User: What surface does this antibody Fv cover on ferrous iron transport protein A from Chloroflexota?

Target: MNDVLNQTFPLSQAASGQTVRLARIEAGKKLKHRLTELGLTPGVSLTVIQDNGGPLLVSVRDSRVALGRGMADKMFVVGD

Starting binder: VH: EVQLVESGGGLVQPGGSLRLSCAASGFTFSDYRMSWVRQAPGKGLEWVSVINHDGDANYADSVKGRFTISRHNSKNTLYLQMNSLRAEDTAVYYCARSNNRYLVWGQGTTVTVSS VL: DIVMTQSPSFLSASVGDRVTITCRASQGVNINTLAWYQQKPGKAPKLLIYAYNKLQSGVPSRFSGSGSGTEFTLTISSLQPEDFATYYCQQLDPYFVATFGQGTKLEIK

Modelled complex:
Amino acid sequence: MNDVLNQTFPLSQAASGQTVRLARIEAGKKLKHRLTELGLTPGVSLTVIQDNGGPLLVSVRDSRVALGRGMADKMFVVGD
Amino acid sequence: EVQLVESGGGLVQPGGSLRLSCAASGFTFSDYRMSWVRQAPGKGLEWVSVINHDGDANYADSVKGRFTISRHNSKNTLYLQMNSLRAEDTAVYYCARSNNRYLVWGQGTTVTVSS
Amino acid sequence: DIVMTQSPSFLSASVGDRVTITCRASQGVNINTLAWYQQKPGKAPKLLIYAYNKLQSGVPSRFSGSGSGTEFTLTISSLQPEDFATYYCQQLDPYFVATFGQGTKLEIK
Repeated sequence: MNDVLNQTFPLSQAASGQTVRLARIEAGKKLKHRLTELGLTPGVSLTVIQDNGGPLLVSVRDSRVALGRGMADKMFVVGD
Repeated sequence: EVQLVESGGGLVQPGGSLRLSCAASGFTFSDYRMSWVRQAPGKGLEWVSVINHDGDANYADSVKGRFTISRHNSKNTLYLQMNSLRAEDTAVYYCARSNNRYLVWGQGTTVTVSS
Repeated sequence: DIVMTQSPSFLSASVGDRVTITCRASQGVNINTLAWYQQKPGKAPKLLIYAYNKLQSGVPSRFSGSGSGTEFTLTISSLQPEDFATYYCQQLDPYFVATFGQGTKLEIK
């Protein structure tokens, strides 16, 4: 659906297996800095590997990163 | 197993106050967003409030300014402070664990606002 | 604000019937947050379908979900006596505010 693909949404609302691109982080400086240290900056592609209620497991540049749901809630992404 | 047990409901007069509690177990409480949803007698489900893991909160317009959601992560407990209660606040109040897709519900606690 | 409208609000059907309940959103919703709940009298809602078409564990396979954009359906392929309940659709917005449909009460003839 074009509306969902063209709108940003929190990473925590992406489906398992979905590939998304990080558009912005709605967080304070401390959290933004932590995400930057993990290589999670606007423009990067992410694929959701596992979302079973606990920490969200994603793939970034073929590396796997476990994200707390609080972090994932603040990482706004767009489809593709 | 996820368990959510609400308490603190009861009969209260209009203009009164009541504090609801929800004891959570079976998951890492501090990792999850929590919600209150209510259901008036014979009516549908109405979202009331949500609180994220760090305390940021949002409220339905019908309760904003009167209700306060809060959490105590080390006690695995969610709260709803309800002030200036009105007859239309009469409902079963459900505690819910909110994830990225759906809600997991408690059993509910009944609040009756009546003279 | 998004509005979720279910149709029909009330439905009476016989055991064995195929039942379809529709949920229409006033604007596009993220299908990953579209859920269906069953609620029996005096009980909390129970999750049936999440992410618009994924069947929750332990839910009978006669339940299915479909849809896209602004229109979603819950289907019961062969109605059973225990399916008497009220059904709700739900979505979460980007800030996790839940919006519910008004409900569909299903009676078994």

Expert: The light chain covers a patch around target P10, Q13 and A15, reaching E26 and F76. The heavy chain meets target S12 and the charged residues D51, D73 and K74. Numbering is sequential along each chain. All structures and binding effects here are computed, not measured. Each candidate is built from and compared with the baseline, the best design so far.

User: What happens with heavy-chain D31Q and H53Q plus light-chain Y95V?

Expert: Heavy-chain D31 grazes target R69, and H53 rests on target G70. Light-chain Y95 lies against target E26 and F76, hydrogen-bonding to the glutamate. Predicted binding is about the same, so the baseline stays. Q31 meets target G54, P55 and R69 and bonds to the R69 backbone, while Q53 makes only glancing contact and V95 has no steady partner. Gains and losses may cancel.

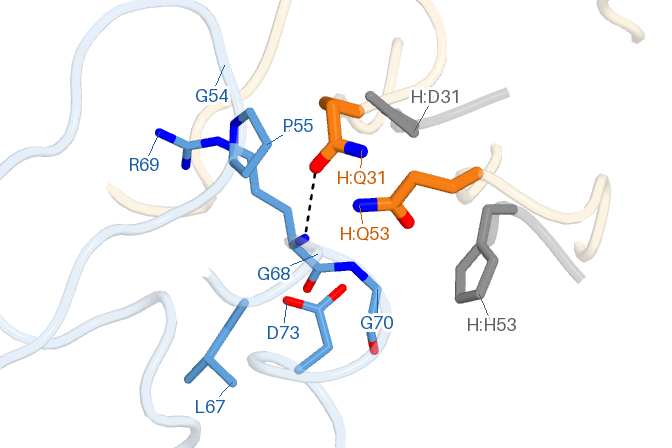
Heavy-chain D31Q and H53Q are shown near target G54, P55, R69 and G70, with old side chains gray, new ones orange and target residues blue. These views use one predicted model apiece and draw its polar contacts as dashes; some don't hold up in repeat predictions, and the text doesn't count them.

User: And light-chain P94A?

Expert: The proline brushes target P10, Q13 and F76. The modelled interaction is essentially unchanged, and the edit is not kept. Alanine settles against target P10, suggesting that the proline ring is dispensable.

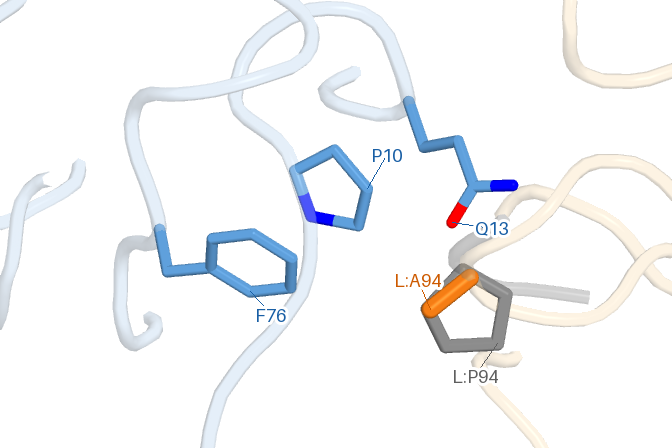
Light-chain P94A appears beside target P10, Q13 and F76.

User: What about light-chain N32Y?

Expert: The asparagine hydrogen-bonds to target Q18 and the Q13 backbone while resting against A15. This candidate is predicted to bind far worse and is dropped. No reliable bound arrangement emerges, but a bulky ring probably cannot reproduce the small amide's bonds.

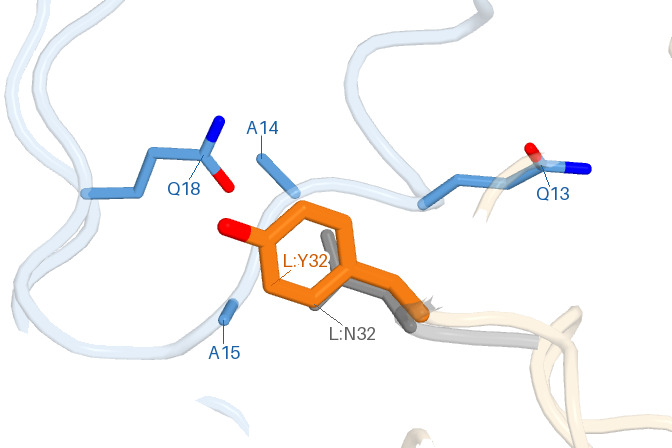
Light-chain N32Y is shown with target Q13, A15 and Q18.

User: How does light-chain D93E fare?

Expert: The aspartate bonds to target Q13 through its own backbone. Predicted binding is much weaker, so D93 stays. The new contacts are uncertain. Since the charge is conserved, the extra length may disturb the loop that positions this backbone.

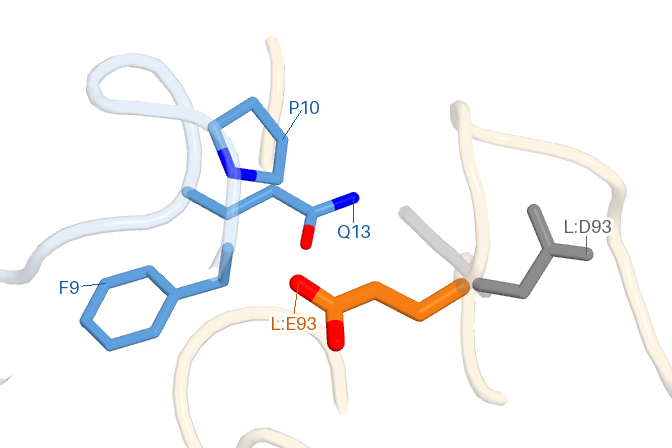
Light-chain D93E is overlaid on the baseline pose near target F9, P10 and Q13.

User: What does heavy-chain S98D do?

Expert: The serine has no lasting contact with the target. Predicted binding hardly moves, leaving the baseline as it is. Aspartate finds no partner either, which likely explains the indifference.

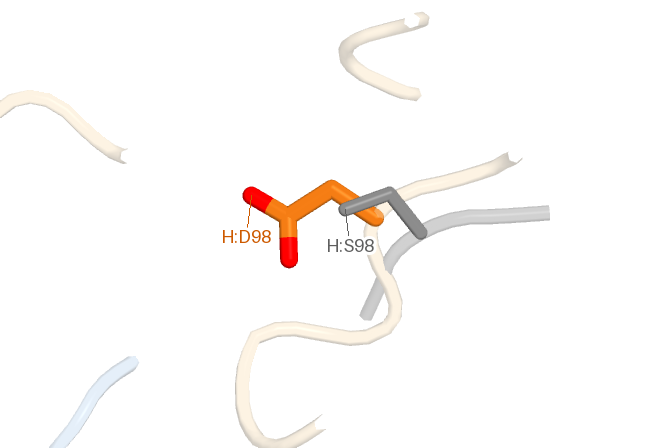
Heavy-chain S98D is shown with no target residue close enough to draw.

User: And light-chain T33L?

Expert: The threonine sits against target Q13. The edit is predicted to destabilize the complex greatly and is discarded. The binder cannot be placed with confidence, though the longer leucine may crowd Q13.

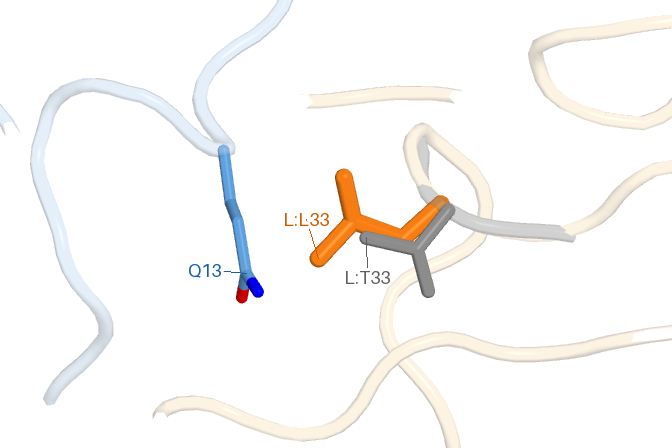
Light-chain T33L is superimposed on the baseline pose beside target Q13.

User: What about light-chain N32W?

Expert: This replaces the asparagine that engages target Q13, A15 and Q18. The modelled interaction gets far weaker, and N32 remains. There is no dependable structure, but as with tyrosine, bulk and lost hydrogen bonds are plausible causes.

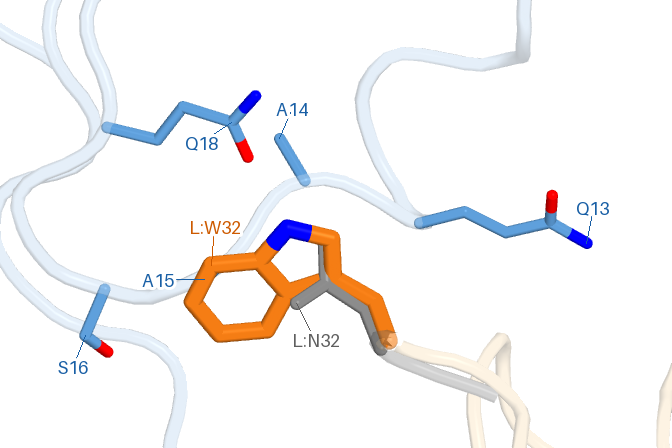
Light-chain N32W is laid onto the baseline pose near target Q13, A15 and Q18.

User: What if light-chain N32T, Y95F and F96W come together?

Expert: N32 bonds to target Q13 and Q18, Y95 bonds to target E26, and F96 lies against target P10, Q13 and D73. The combination is predicted to bind much worse and is set aside. Its geometry is unresolved. Losing the amide and the tyrosine hydroxyl could cost hydrogen bonds, but no single edit can be blamed.

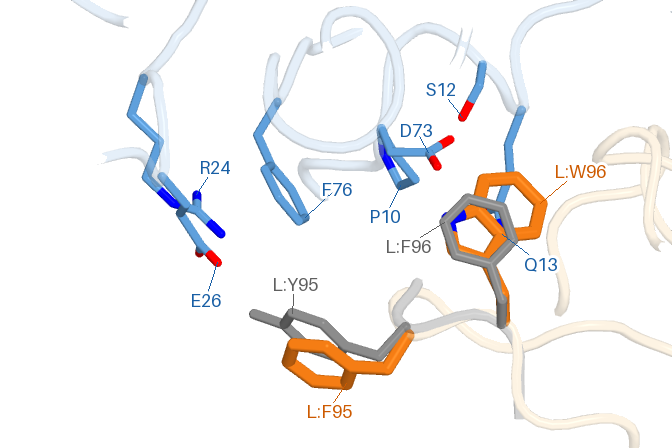
Light-chain F96W and Y95F are overlaid on the baseline pose near target P10, Q13, E26 and F76.

User: How about light-chain L92N?

Expert: The leucine only skims target Q13. Predicted binding is far weaker, so the baseline holds. No trustworthy pose results, and that faint contact does not explain the loss. Leucine may support its own loop.

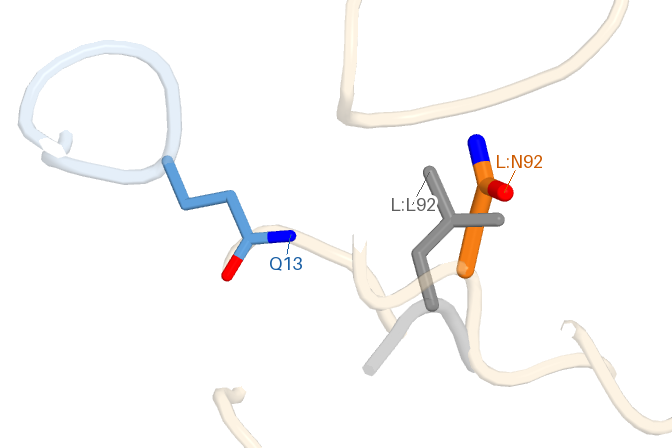
Light-chain L92N is placed on the baseline pose beside target Q13.

User: And light-chain F96W alone?

Expert: The phenylalanine contacts target P10, Q13 and D73. Predicted binding is stronger, and this becomes the baseline. Tryptophan keeps those contacts and adds target S12, whose backbone also gains a hydrogen bond from heavy-chain R101. The larger ring probably fills this patch more completely.

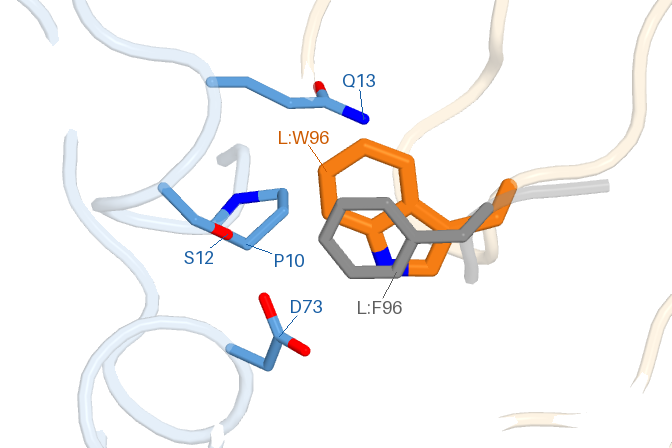
Light-chain F96W appears among target P10, S12, Q13 and D73.

User: What about heavy-chain N58Y and S98D with light-chain W96F?

Expert: Neither heavy-chain residue steadily touches the target, while W96 covers target P10, S12, Q13 and D73. The modelled interaction gets weaker, so none is kept. Y58 and D98 find no partners, and F96 loses target S12. Heavy-chain N100 and R101 lose their bonds to that serine's backbone, although heavy-chain Y32 gains one to target G53. Undoing the tryptophan is the likeliest cause, though it is not isolated here.

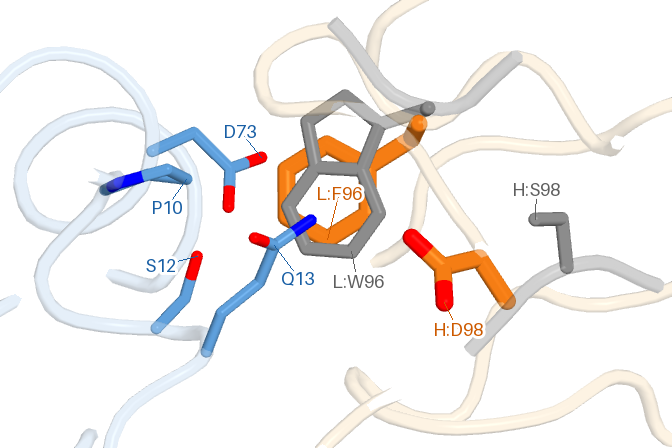
Light-chain W96F and heavy-chain S98D are shown with target P10, S12, Q13 and D73.

User: How do heavy-chain N100K and light-chain D93V and W96Y fare?

Expert: N100 bonds to target D51 and the S12 backbone, D93 bonds to target Q13, and W96 covers the patch around target P10. Together the edits are predicted to destabilize the complex severely and are dropped. The new contacts cannot be assigned, but disturbing several partners of target S12 and Q13 at once may be too much.

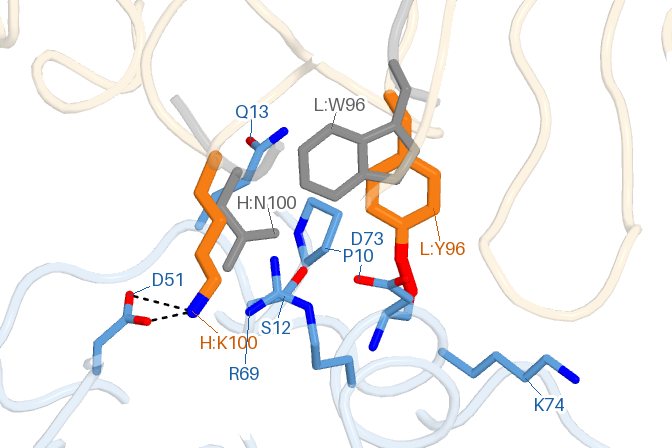
Heavy-chain N100K and light-chain W96Y appear near target P10, S12, Q13 and D51.

User: What does heavy-chain Y32Q do?

Expert: In the current baseline, the tyrosine has no persistent target contact. The candidate is predicted to bind better and becomes the baseline, retaining light-chain W96. Glutamine has no steady partner either, so the contacts do not explain the gain.

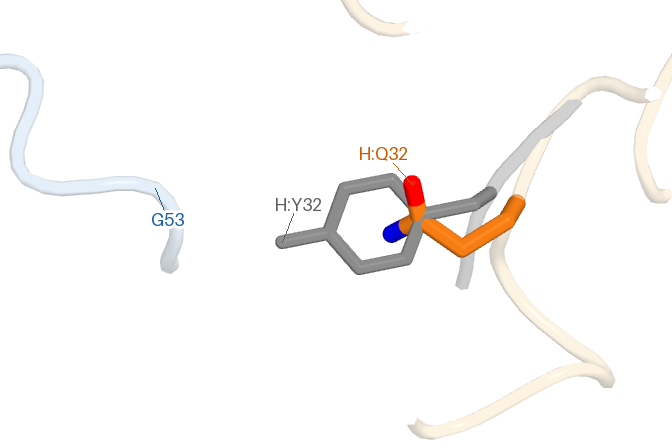
Heavy-chain Y32Q is shown near target G53.

User: And heavy-chain R33K?

Expert: The arginine forms a salt bridge with target D73. Predicted binding is weaker, and the baseline stands. Lysine keeps that bridge, but heavy-chain D54 and D56 lose theirs to target K74, perhaps because the neighboring loop shifts.

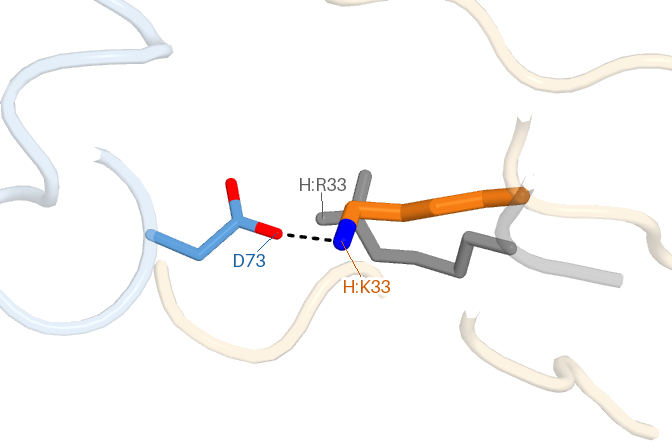
Heavy-chain R33K appears beside target D73.

User: What about heavy-chain R33K and H53Q with light-chain A51L?

Expert: R33 pairs with target D73, H53 brushes target G70 and D73, and A51 has no regular contact. Predicted binding stays about level, so the edits are not adopted. K33 keeps the bridge, Q53 hydrogen-bonds to target D73, and L51 grazes target A15. The new bond may offset the loss of heavy-chain D56's bridge to target K74.

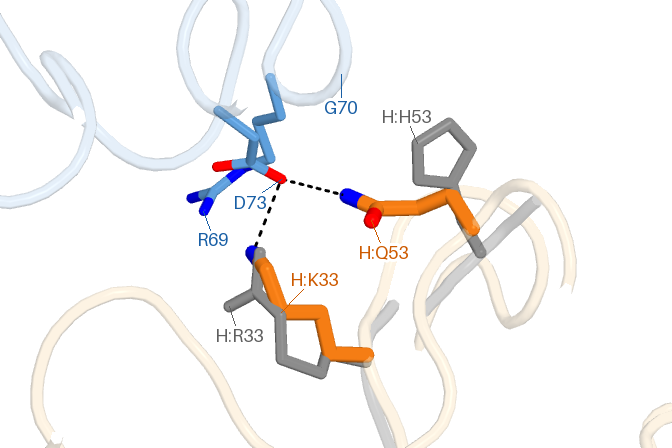
Heavy-chain H53Q and R33K are shown with target R69, G70 and D73.

User: And heavy-chain R33K, H53Q and L103I?

Expert: R33 again pairs with target D73, and H53 skims target G70 and D73, while L103 has no steady partner. This set is predicted to stabilize the complex and becomes the baseline. K33 holds the bridge, Q53 touches the target only lightly, and I103 makes no lasting contact. Heavy-chain N100 and R101 even lose some contacts around target S12, so the contacts do not account for the gain. Isoleucine might adjust the loop, but it is never tried alone.

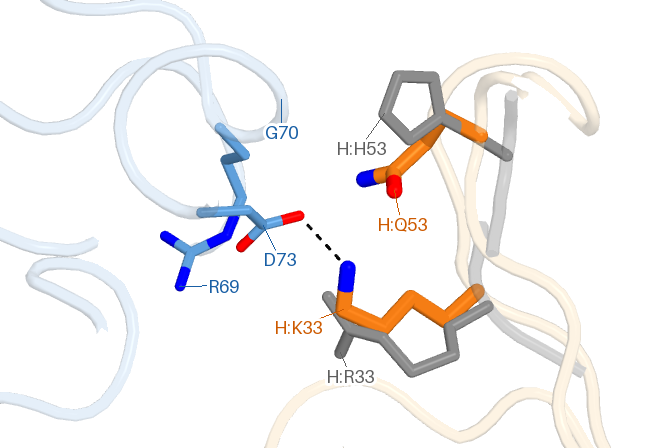
Heavy-chain H53Q and R33K appear near target R69, G70 and D73.

User: What happens with light-chain G28D, N32R and W96D?

Expert: G28 grazes target N2 and V4, N32 engages target Q13, A15 and Q18, and W96 lies on target P10, S12 and Q13. The modelled interaction gets much weaker, and the baseline is retained. The binder shifts, with R32 against target F9 and Q13 and neither new aspartate in steady contact. Heavy-chain D31 gains contacts, but heavy-chain D56 and N100 and light-chain T33 lose theirs. Removing both the amide and the aromatic ring probably loosens the hold around target Q13.

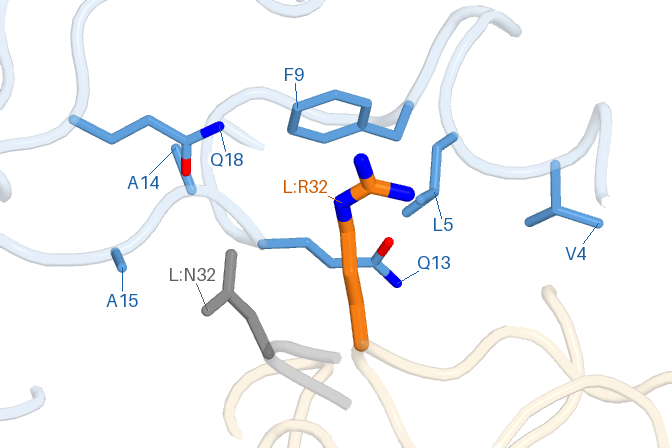
Light-chain N32R is shown with target F9, Q13, A15 and Q18.

User: Which design comes out best overall?

Expert: The one carrying light-chain F96W and heavy-chain Y32Q, R33K, H53Q and L103I. It is predicted to bind far better than the start, with a confidently modelled interface.

Final binder: VH: EVQLVESGGGLVQPGGSLRLSCAASGFTFSDQKMSWVRQAPGKGLEWVSVINQDGDANYADSVKGRFTISRHNSKNTLYLQMNSLRAEDTAVYYCARSNNRYIVWGQGTTVTVSS VL: DIVMTQSPSFLSASVGDRVTITCRASQGVNINTLAWYQQKPGKAPKLLIYAYNKLQSGVPSRFSGSGSGTEFTLTISSLQPEDFATYYCQQLDPYWVATFGQGTKLEIK

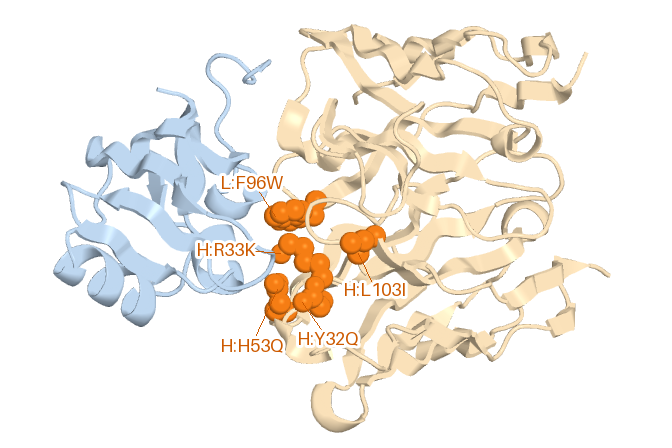
The whole final complex shows the target in pale blue, the binder in pale orange and side chains that differ from the start as orange spheres.

User: What does this target want from a binder?

Expert: The predictions favor a close fit around target Q13. On the light chain, that means tryptophan at 96 over target P10, S12 and Q13, a small hydrogen-bonding asparagine at 32, and a compact threonine at 33. Light-chain L92 and D93 are also favored, possibly for loop shape. Light-chain Y95 bonds to target R24 and E26 and rests on F76, although one combination tolerates its loss.

On the heavy chain, the favored design matches charges, with a positive residue at 33 facing target D73 and acidic D54 and D56 facing target K74, while N100 bonds to the target S12 backbone. Glutamine at heavy-chain 32 helps for unclear reasons, and lysine at 33 comes out ahead only alongside Q53 and I103.

The predictions argue against large rings at light-chain 32, longer side chains at light-chain 33 or 93, a polar replacement for light-chain L92, and giving up light-chain W96.